# Design review: a minibinder for an actinomycete negative transcriptional regulator

The target was a negative transcriptional regulator from Actinomycetes.

Target sequence: MYERPLYREDCDGVVLAFLRHNPLAMVVTSHDDVPVATHAPVLFRHGPDGADAEAVAAGTVPLAGSTLIGHMNVENPQWRRMRSGDRALIVFQGPHGYVSPTVYGVTPAAPTWDFIAVHVNGTVEPTADPAAVLDIVSDTARRLESGFGRGWDQESSLDYFRQIAPGVGAFTLRVDSVQTMFKLSQEKPAPMRRRVVEQFEASESGTHRALASVMRDRGLTEADEERETAG

Starting binder sequence: MLTKKEKEGKKLIDEVFEKQKVKSPAEFRRKYKKAKKENPKVYNILLGTATLIEAEGGSKKRYKRLKRLAKKRFEKIRREARRR

Computed backbone of the complex, before any changes:
């Protein structure tokens, strides 16, 4: 990723929230110089009572050195080839949208994309140990249900989880570095930013409406009150 | 004696965590725009804390824990600045 200061997210709590909202990540490894990818849920490992995520957000622990968890089918060739200490790239894709220059109302102009993505580089530790697999799957289900679910309780299904665990290949990833792209038309004057947001809000696309929501929450539709451009 | 940055940081912590004046990350961004430039470390701690609470479906217990951790971080920053 080409990371620019204008589009970089420096707030670790915002990054953690982004990972939580966009957990279906692309897991990328390389084997014999051939890149391999799987889409899988990848989550920040909270630890007991959620303390680890909160410590990172509060700035008492750096995000580098944190642990992510993930799992895929045990028969997945990528998981089978994964070895302890292998390097991986985890790609978290957020909302995105094409920006037609017609939105700007000026000439000259160029087309672009607004989008949000986070890249995590780290080292993996694969596991098929039944206790570790159950822990990862149970924690993943709890976290996803909390964010996207309707109150499903896994407790009555834990025996079933144990039954299916042999078919699960799990892994942890230790975070080495994080790169961010929050490209949201920040460099444009307020009238143009408002037009971009309005175009995305009017779209039938859920990713466009989600992108507009992020732009509004960041104050990008507000007037330029003699403020400096975001650096 | 507190420096200008330390006074602003304490004010932000007091306003968010002691007085509960800010209800969302979006409101925090609007209300404290100047603090982003002037005291980015404290701004990011408070913004990140509020954002994580919103994303996690916030509980009073989690909020109190995050508030306590953020206060500890502020005091650590203050002590380190005085040693320099």
């Amino acid at each position: 990723m080409y990371e620019r200061p204008l589009y970089r997210e420096d707030c670790d709590g915002v990054v953690l929230a982004f990972l939580r909202h966009n957990p279906l990540a692309m897991v990328v490894t390389s084997h014999d110089d051939v890149p391999v990818a799987t889409h899988a849920p990848v989550l920040f490992r909270h630890g007991p009572d959620g303390a680890d995520a909160e410590a990172v957000a509060a700035g008492t622990v750096p995000l580098a050195g944190s642990t992510l968890i993930g799992h895929m089918n045990v028969e997945n060739p990528q998981w089978r080839r994964m070895r302890s200490g292998d390097r991986a790239l985890i790609v978290f894709q957020g909302p995105h949208g094409y920006v037609s220059p017609t939105v700007y109302g000026v000439t000259p102009a160029a087309p672009t994309w607004d989008f949000i993505a986070v890249h995590v580089n780290g080292t993996v530790e694969p596991t098929a140990d039944p206790a570790a697999v159950l822990d990862i799957v149970s924690d993943t289900a709890r976290r996803l249900e909390s964010g996207f679910g309707r109150g499903w309780d896994q407790e009555s299904s834990l025996d079933y989880f144990r039954q299916i665990a042999p078919g699960v290949g799990a892994f942890t990833l230790r975070v080495d570095s994080v790169q961010t792209m929050f490209k949201l038309s920040q460099e444009k004057p307020a009238p143009m930013r408002r037009r971009v947001v309005e175009q995305f809000e009017a779209s039938e696309s859920g990713t466009h409406r989600a992108l507009a929501s992020v732009m509004r929450d960041r104050g990008l539709t507000e007037a330029d009150e003699e403020r400096e451009t975001a650096g | 004696m507190l420096t200008k940055k330390e006074k602003e940081g304490k004010k932000l912590i007091d306003e968010v965590f002691e007085k509960q004046k800010v209800k969302s990350p979006a409101e925090f961004r609007r209300k404290y725009k100047k603090a982003k430039k002037e005291n980015p470390k404290v701004y990011n701690i408070l913004l990140g804390t509020a954002t994580l609470i919103e994303a996690e479906g916030g509980s009073k217990k989690r909020y109190k824990r995050l508030k306590r951790l953020a206060k500890k971080r502020f005091e650590k920053i203050r002590r380190e600045a005085r040693r320099r």

All structures and binding outcomes here were predicted by computation, and none was measured.

## Round 1: Glu56Thr and Arg62Lys

Binder Glu56 formed salt bridges with target Arg20 and Arg143 and a hydrogen bond with His46, while binder Arg62 paired with target Glu54. Glu56Thr with Arg62Lys was predicted to impair binding, so the starting design remained the template, the best design so far.

Lys62 kept its salt bridge, but Thr56 merely rested against target Arg20. Removing a negative charge from between two arginines was the likeliest cost, although neither mutation was tested alone.

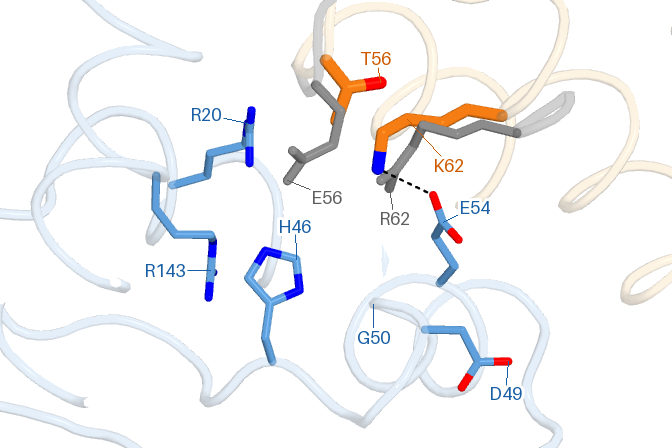
Glu56Thr and Arg62Lys, with old side chains in gray, new ones in orange, and target residues including Arg20, His46, Glu54 and Arg143 in blue. Only one of the repeated predictions is pictured each time, with dashes for its possible hydrogen bonds; the text goes by what most predictions agree on, which may be fewer bonds.

## Round 2: Arg29Gln and Arg30Phe

Binder Arg29 lay against target Arg218 despite their like charges, and binder Arg30 touched target Glu222. Arg29Gln with Arg30Phe rendered the modelled binder far less potent at binding the target.

Gln29 only grazed target Asp217 and Arg218, while Phe30 stayed against Glu222. Any relief of repulsion may have been outweighed by lost packing, or by setting an uncharged ring beside an acid.

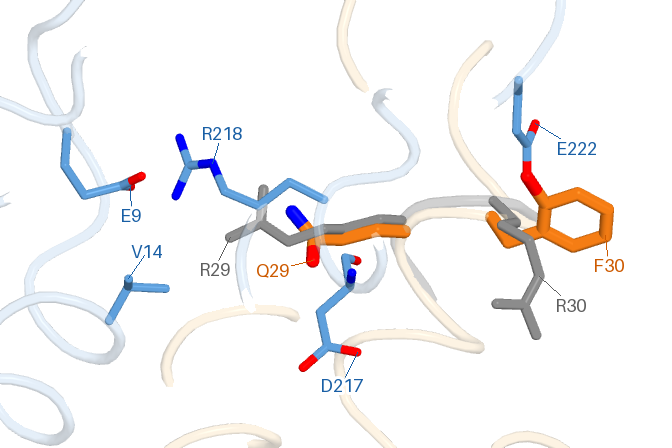
Arg29Gln and Arg30Phe with target Asp217, Arg218 and Glu222.

## Round 3: Arg29His

Binder Arg29, the neighbor of target Arg218, was next changed alone. Variant Arg29His showed a large loss in predicted affinity.

His29 could not be placed reliably, so no contacts explained the result.

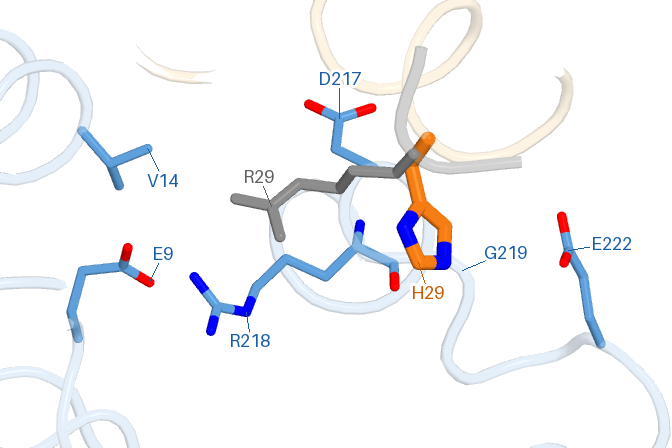
Arg29His with target Asp217, Arg218 and Gly219.

## Round 4: Gly48Gln and Arg73Lys

Binder Gly48 lightly touched target Cys11, Gly13, Val14 and Ala57, and binder Arg73 hydrogen-bonded to the backbone of target Gly59. Gly48Gln and Arg73Lys, when placed in the template, shifted computed binding very unfavorably.

The placement of both new side chains was uncertain. Glutamine may have crowded a space suited to glycine, though the shorter reach of lysine could also have mattered.

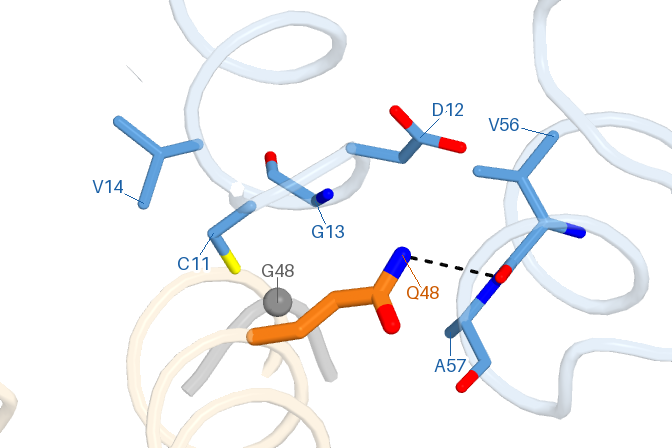
Gly48Gln with target Cys11, Gly13, Val14 and Ala57.

## Round 5: Arg30His and Leu69Trp

Binder Arg30 rested on target Glu222, and binder Leu69 on target Glu54. In the prediction, Arg30His with Leu69Trp impaired binding.

His30 gained a hydrogen bond to target Glu222, and Trp69 lay against target Ala55 and Ala58 instead of Glu54. Binder Glu56 also lost its packing against target His46. The bulky indole or the lost positive charge may have cost more than the new contacts returned.

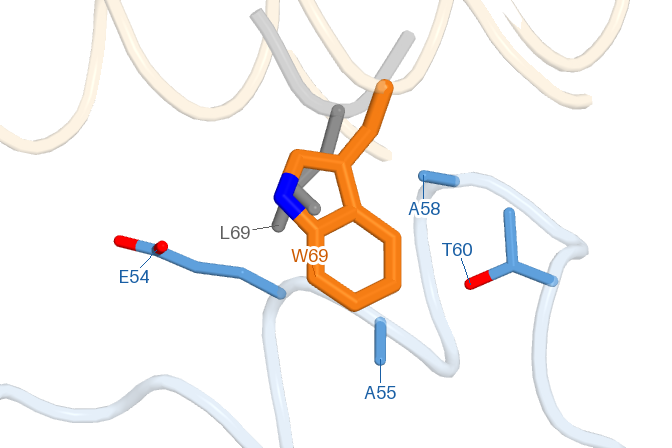
Leu69Trp with target Glu54, Ala55, Ala58 and Thr60.

## Round 6: Arg29Asn

Arg29Asn put a short, neutral amide in place of the binder arginine beside target Arg218. It rendered the binder neither appreciably more nor less potent in predicted binding, and was not carried forward.

Asn29 hydrogen-bonded to the backbone of target Asp217. That bond and the relief of repulsion plausibly offset the lost packing against Arg218.

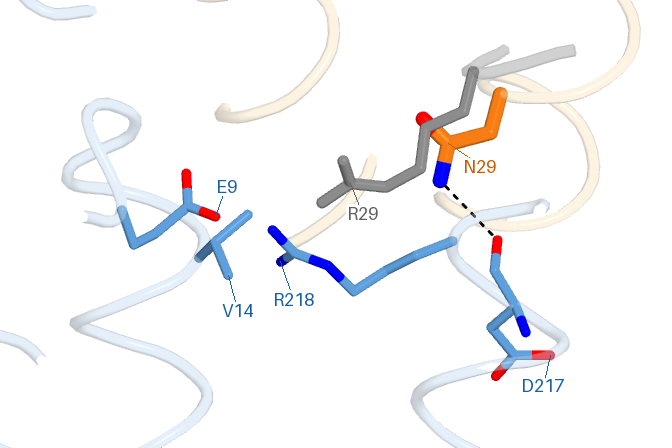
Arg29Asn with target Asp217 and Arg218.

## Round 7: Ile45Met and Leu52Met

On the binder's third helix, Ile45 touched target Ala58, and Leu52 touched target Ala53, Glu54 and Ala57. The variant with Ile45Met and Leu52Met showed a gain in computed affinity and became the template.

Met45 kept the contact with target Ala58, and Met52 those with Ala53 and Ala57. No added contact accounted for the gain. Flexible methionines may have fitted this alanine-rich surface better than branched side chains, but neither mutation could be credited separately.

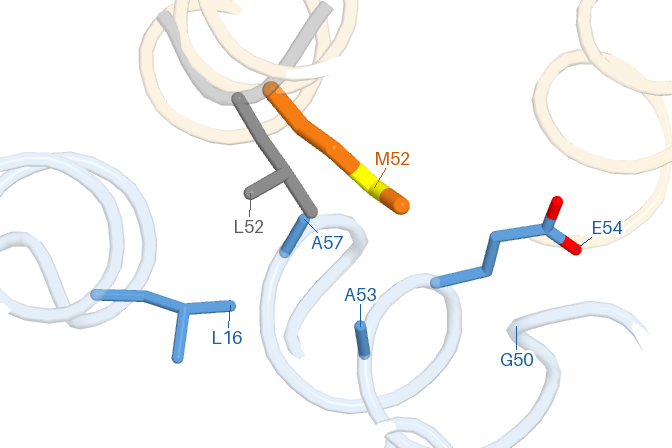
Leu52Met with target Leu16, Ala53, Glu54 and Ala57.

## Round 8: Arg65Leu

On the binder's fourth helix, Arg65 made a salt bridge with target Glu54 and a hydrogen bond to the backbone of target Asp49. Placed in the new template, Arg65Leu shifted predicted binding sharply for the worse.

Leu65 packed against target Glu54 but could make neither polar interaction. This single mutation suggested that nonpolar contact was a poor substitute for charge and hydrogen bonding at this acidic patch.

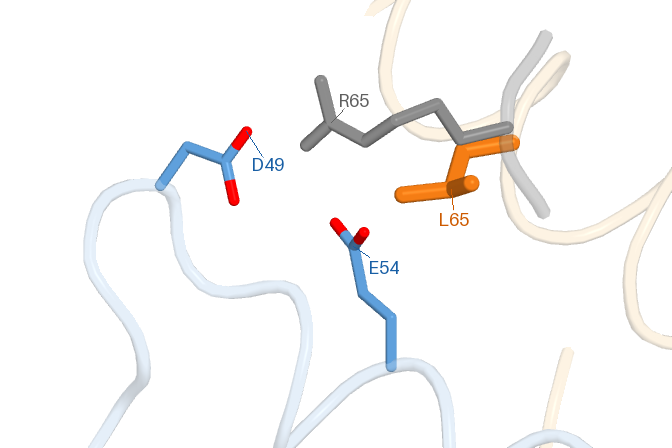
Arg65Leu with target Asp49 and Glu54.

## Round 9: Leu69Val and Arg73His

In this template, binder Leu69 spanned target Glu54, Ala58 and Thr60, while binder Arg73 bonded to the backbone of target Gly59. Leu69Val with Arg73His was predicted to weaken binding.

His73 preserved the hydrogen bond and added contact with target Thr60, but Val69 reached only Ala58. Valine's shorter reach was a plausible cause, though the pairing left that unproven.

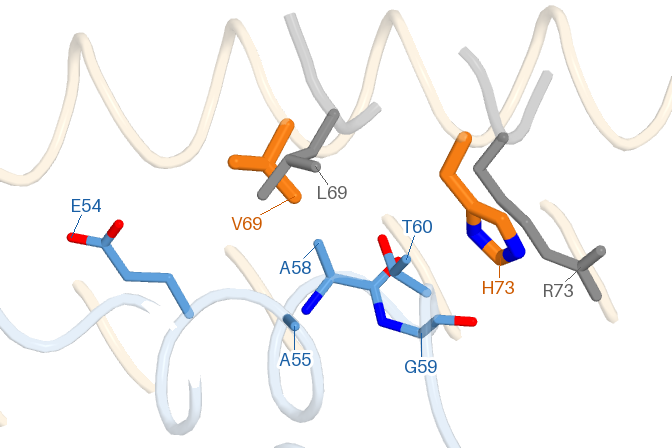
Leu69Val and Arg73His with target Glu54, Ala58, Gly59 and Thr60.

## Round 10: Arg65Met and Arg73Leu

Binder Arg65 engaged target Asp49 and Glu54, and binder Arg73 engaged target Gly59. Arg65Met with Arg73Leu left the binder less potent in modelled binding.

Met65 only brushed target Glu54, as Leu73 did target Ala58, and binder Arg62 lost its salt bridge too. The fourth helix probably suffered from giving up these polar links.

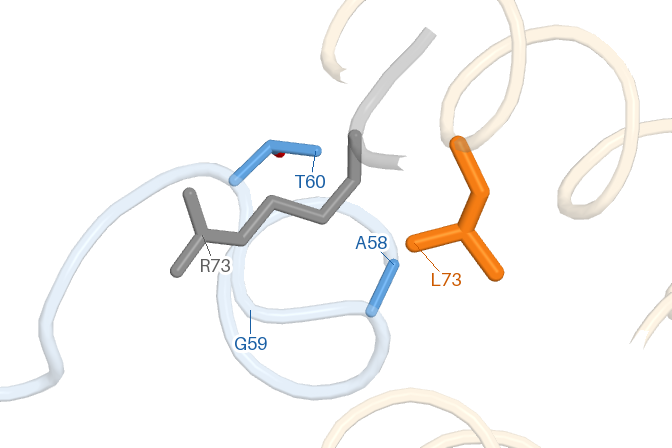
Arg73Leu with target Ala58, Gly59 and Thr60.

## Round 11: Leu47Val and Lys61Gly

Binder Leu47 packed against target Cys11 and Val14, while binder Lys61 had only marginal contact with target Asp49. The variant with Leu47Val and Lys61Gly showed a large drop in predicted affinity.

Val47 retained only target Cys11, and Gly61 had no consistent partner. Binder Asn44 and Thr51 also lost contact with target Cys11 and Gly13, respectively. Thinner packing may have been responsible, and both new residues are also poorer helix formers than those they replaced.

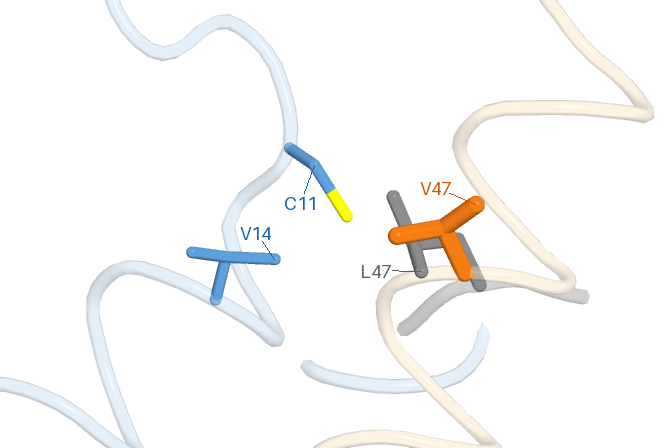
Leu47Val with target Cys11 and Val14.

## Round 12: Asn44Trp and Met45Val

Binder Asn44 sat against target Cys11, and binder Met45 against target Ala58. Introducing Asn44Trp and Met45Val into the template moved computed binding in a strongly unfavorable direction.

The model gave no dependable arrangement for either residue. Tryptophan's bulk and valine's short, branched shape were both possible causes, with no contacts to decide between them.

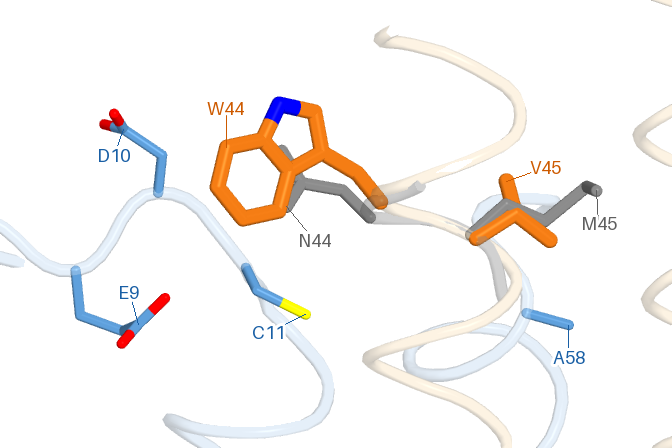
Asn44Trp and Met45Val with target Glu9, Asp10, Cys11 and Ala58.

## Round 13: Thr49Ala

Binder Thr49 made only glancing contact with target Ala57 and Ala58. Thr49Ala was predicted to improve binding, and it joined the two methionines in the template.

Ala49 just grazed target Ala57, while binder Arg65 gained packing against target Glu54. These small changes explained little by themselves. Alanine may have steadied the third helix, or removed a hydroxyl poorly suited to a nonpolar surface.

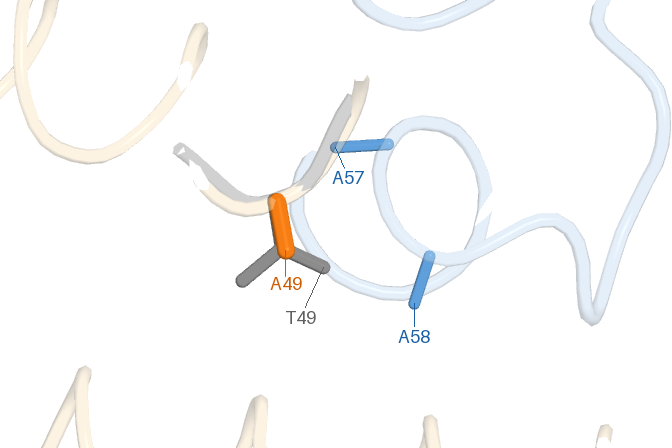
Thr49Ala with target Ala57 and Ala58.

## Round 14: Arg29Thr and Leu69Ile

Binder Arg29 still adjoined target Arg218, and binder Leu69 still covered target Glu54, Ala58 and Thr60. Arg29Thr with Leu69Ile rendered the binder much less potent in predicted binding than the updated template.

Thr29 stayed against target Arg218, Ile69 lost target Thr60, and binder Arg65 lost its packing against target Glu54. Both new residues branch close to the backbone, which may have suited these helices poorly, but the contacts did not fully explain so large a loss.

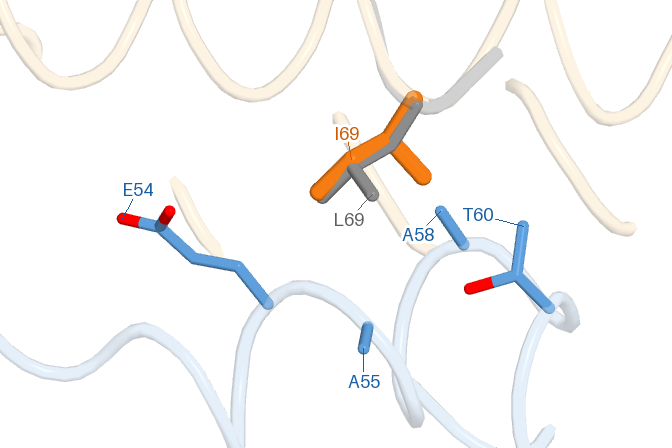
Leu69Ile with target Glu54, Ala55, Ala58 and Thr60.

## Round 15: Gly48Glu

Binder Gly48 lay in light contact with target Cys11, Gly13 and Ala57. Variant Gly48Glu, assessed against the target, showed a large loss in computed affinity.

Glu48 had no well-defined placement. With no second mutation involved, the result suggested that this spot lacked room for a long, charged side chain.

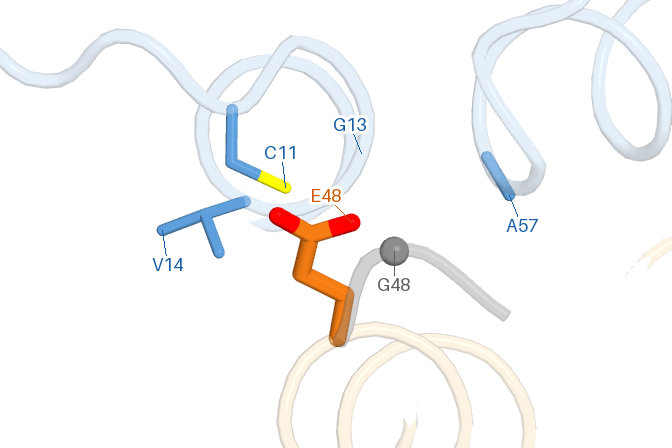
Gly48Glu with target Cys11, Gly13, Val14 and Ala57.

## Round 16: Gly48Phe

Gly48Phe replaced the same binder glycine, near target Cys11, Gly13 and Ala57, with an aromatic residue. In the template, it shifted predicted binding very unfavorably.

Phe48 could not be positioned with confidence either. Since a nonpolar ring fared like an acid, size seemed a likelier obstacle than charge.

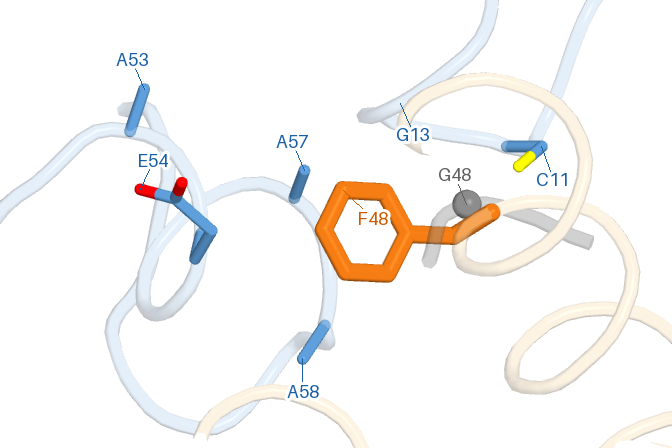
Gly48Phe with target Cys11, Gly13, Ala53 and Ala57.

## Round 17: Gly48Leu and Lys61Tyr

Binder Gly48 faced target Cys11, Gly13 and Ala57, and in this template binder Lys61 formed a salt bridge with target Asp49. Gly48Leu with Lys61Tyr was predicted to impair binding severely.

Neither new residue had a trustworthy placement. Crowding at position 48 would fit every substitution tried there, although removing the charge of Lys61 may have added to the loss.

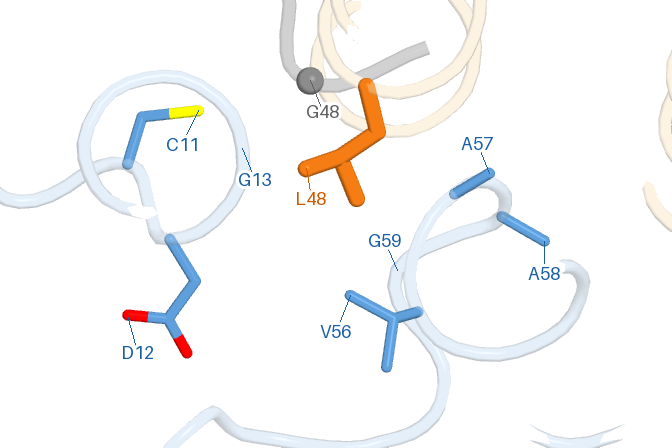
Gly48Leu with target Cys11, Gly13, Ala57 and Ala58.

## The final design and what the target favored

The best design was the template from round 13, carrying Ile45Met, Thr49Ala and Leu52Met. Its predicted binding was far better than that of the starting design, and its interface was modelled with confidence.

Final binder sequence: MLTKKEKEGKKLIDEVFEKQKVKSPAEFRRKYKKAKKENPKVYNMLLGAATMIEAEGGSKKRYKRLKRLAKKRFEKIRREARRR

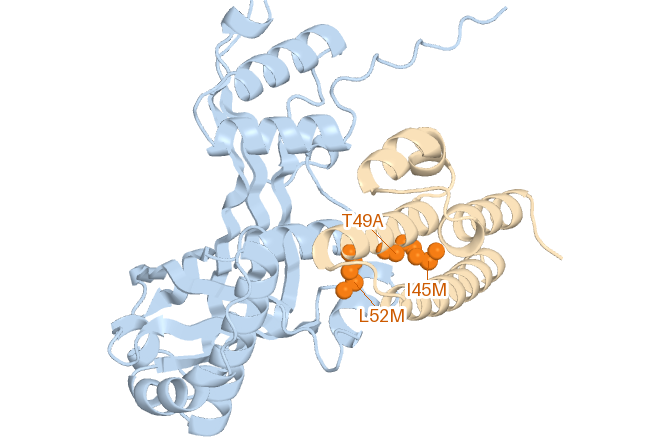
The whole final complex, with the target in pale blue, the binder in pale orange, and side chains that differ from the start as orange spheres.

The predictions favored a close, largely nonpolar fit along the binder's third helix. That meant methionines at 45 and 52, tested as a pair, against target Ala53, Ala57 and Ala58, with alanine at 49 and glycine at 48. Binder Leu47 covered target Cys11 and Val14, and the acidic Glu56 met target Arg20 and Arg143, though the evidence for both came from paired mutations.

On the fourth helix, the predictions favored positive side chains facing target Asp49 and Glu54, most clearly binder Arg65, accompanied by Lys61 and Arg62. Binder Leu69 supplied broad packing, and Arg73 a hydrogen bond to the backbone of target Gly59. On the second helix, binder Arg29 was tolerated beside target Arg218, and of the replacements tried only asparagine matched it.

The predictions argued against large side chains at binder position 48, nonpolar ones at 65 and histidine at 29. Less certainly, they disfavored shortening the leucines at 47 and 69 or removing the charge at 56.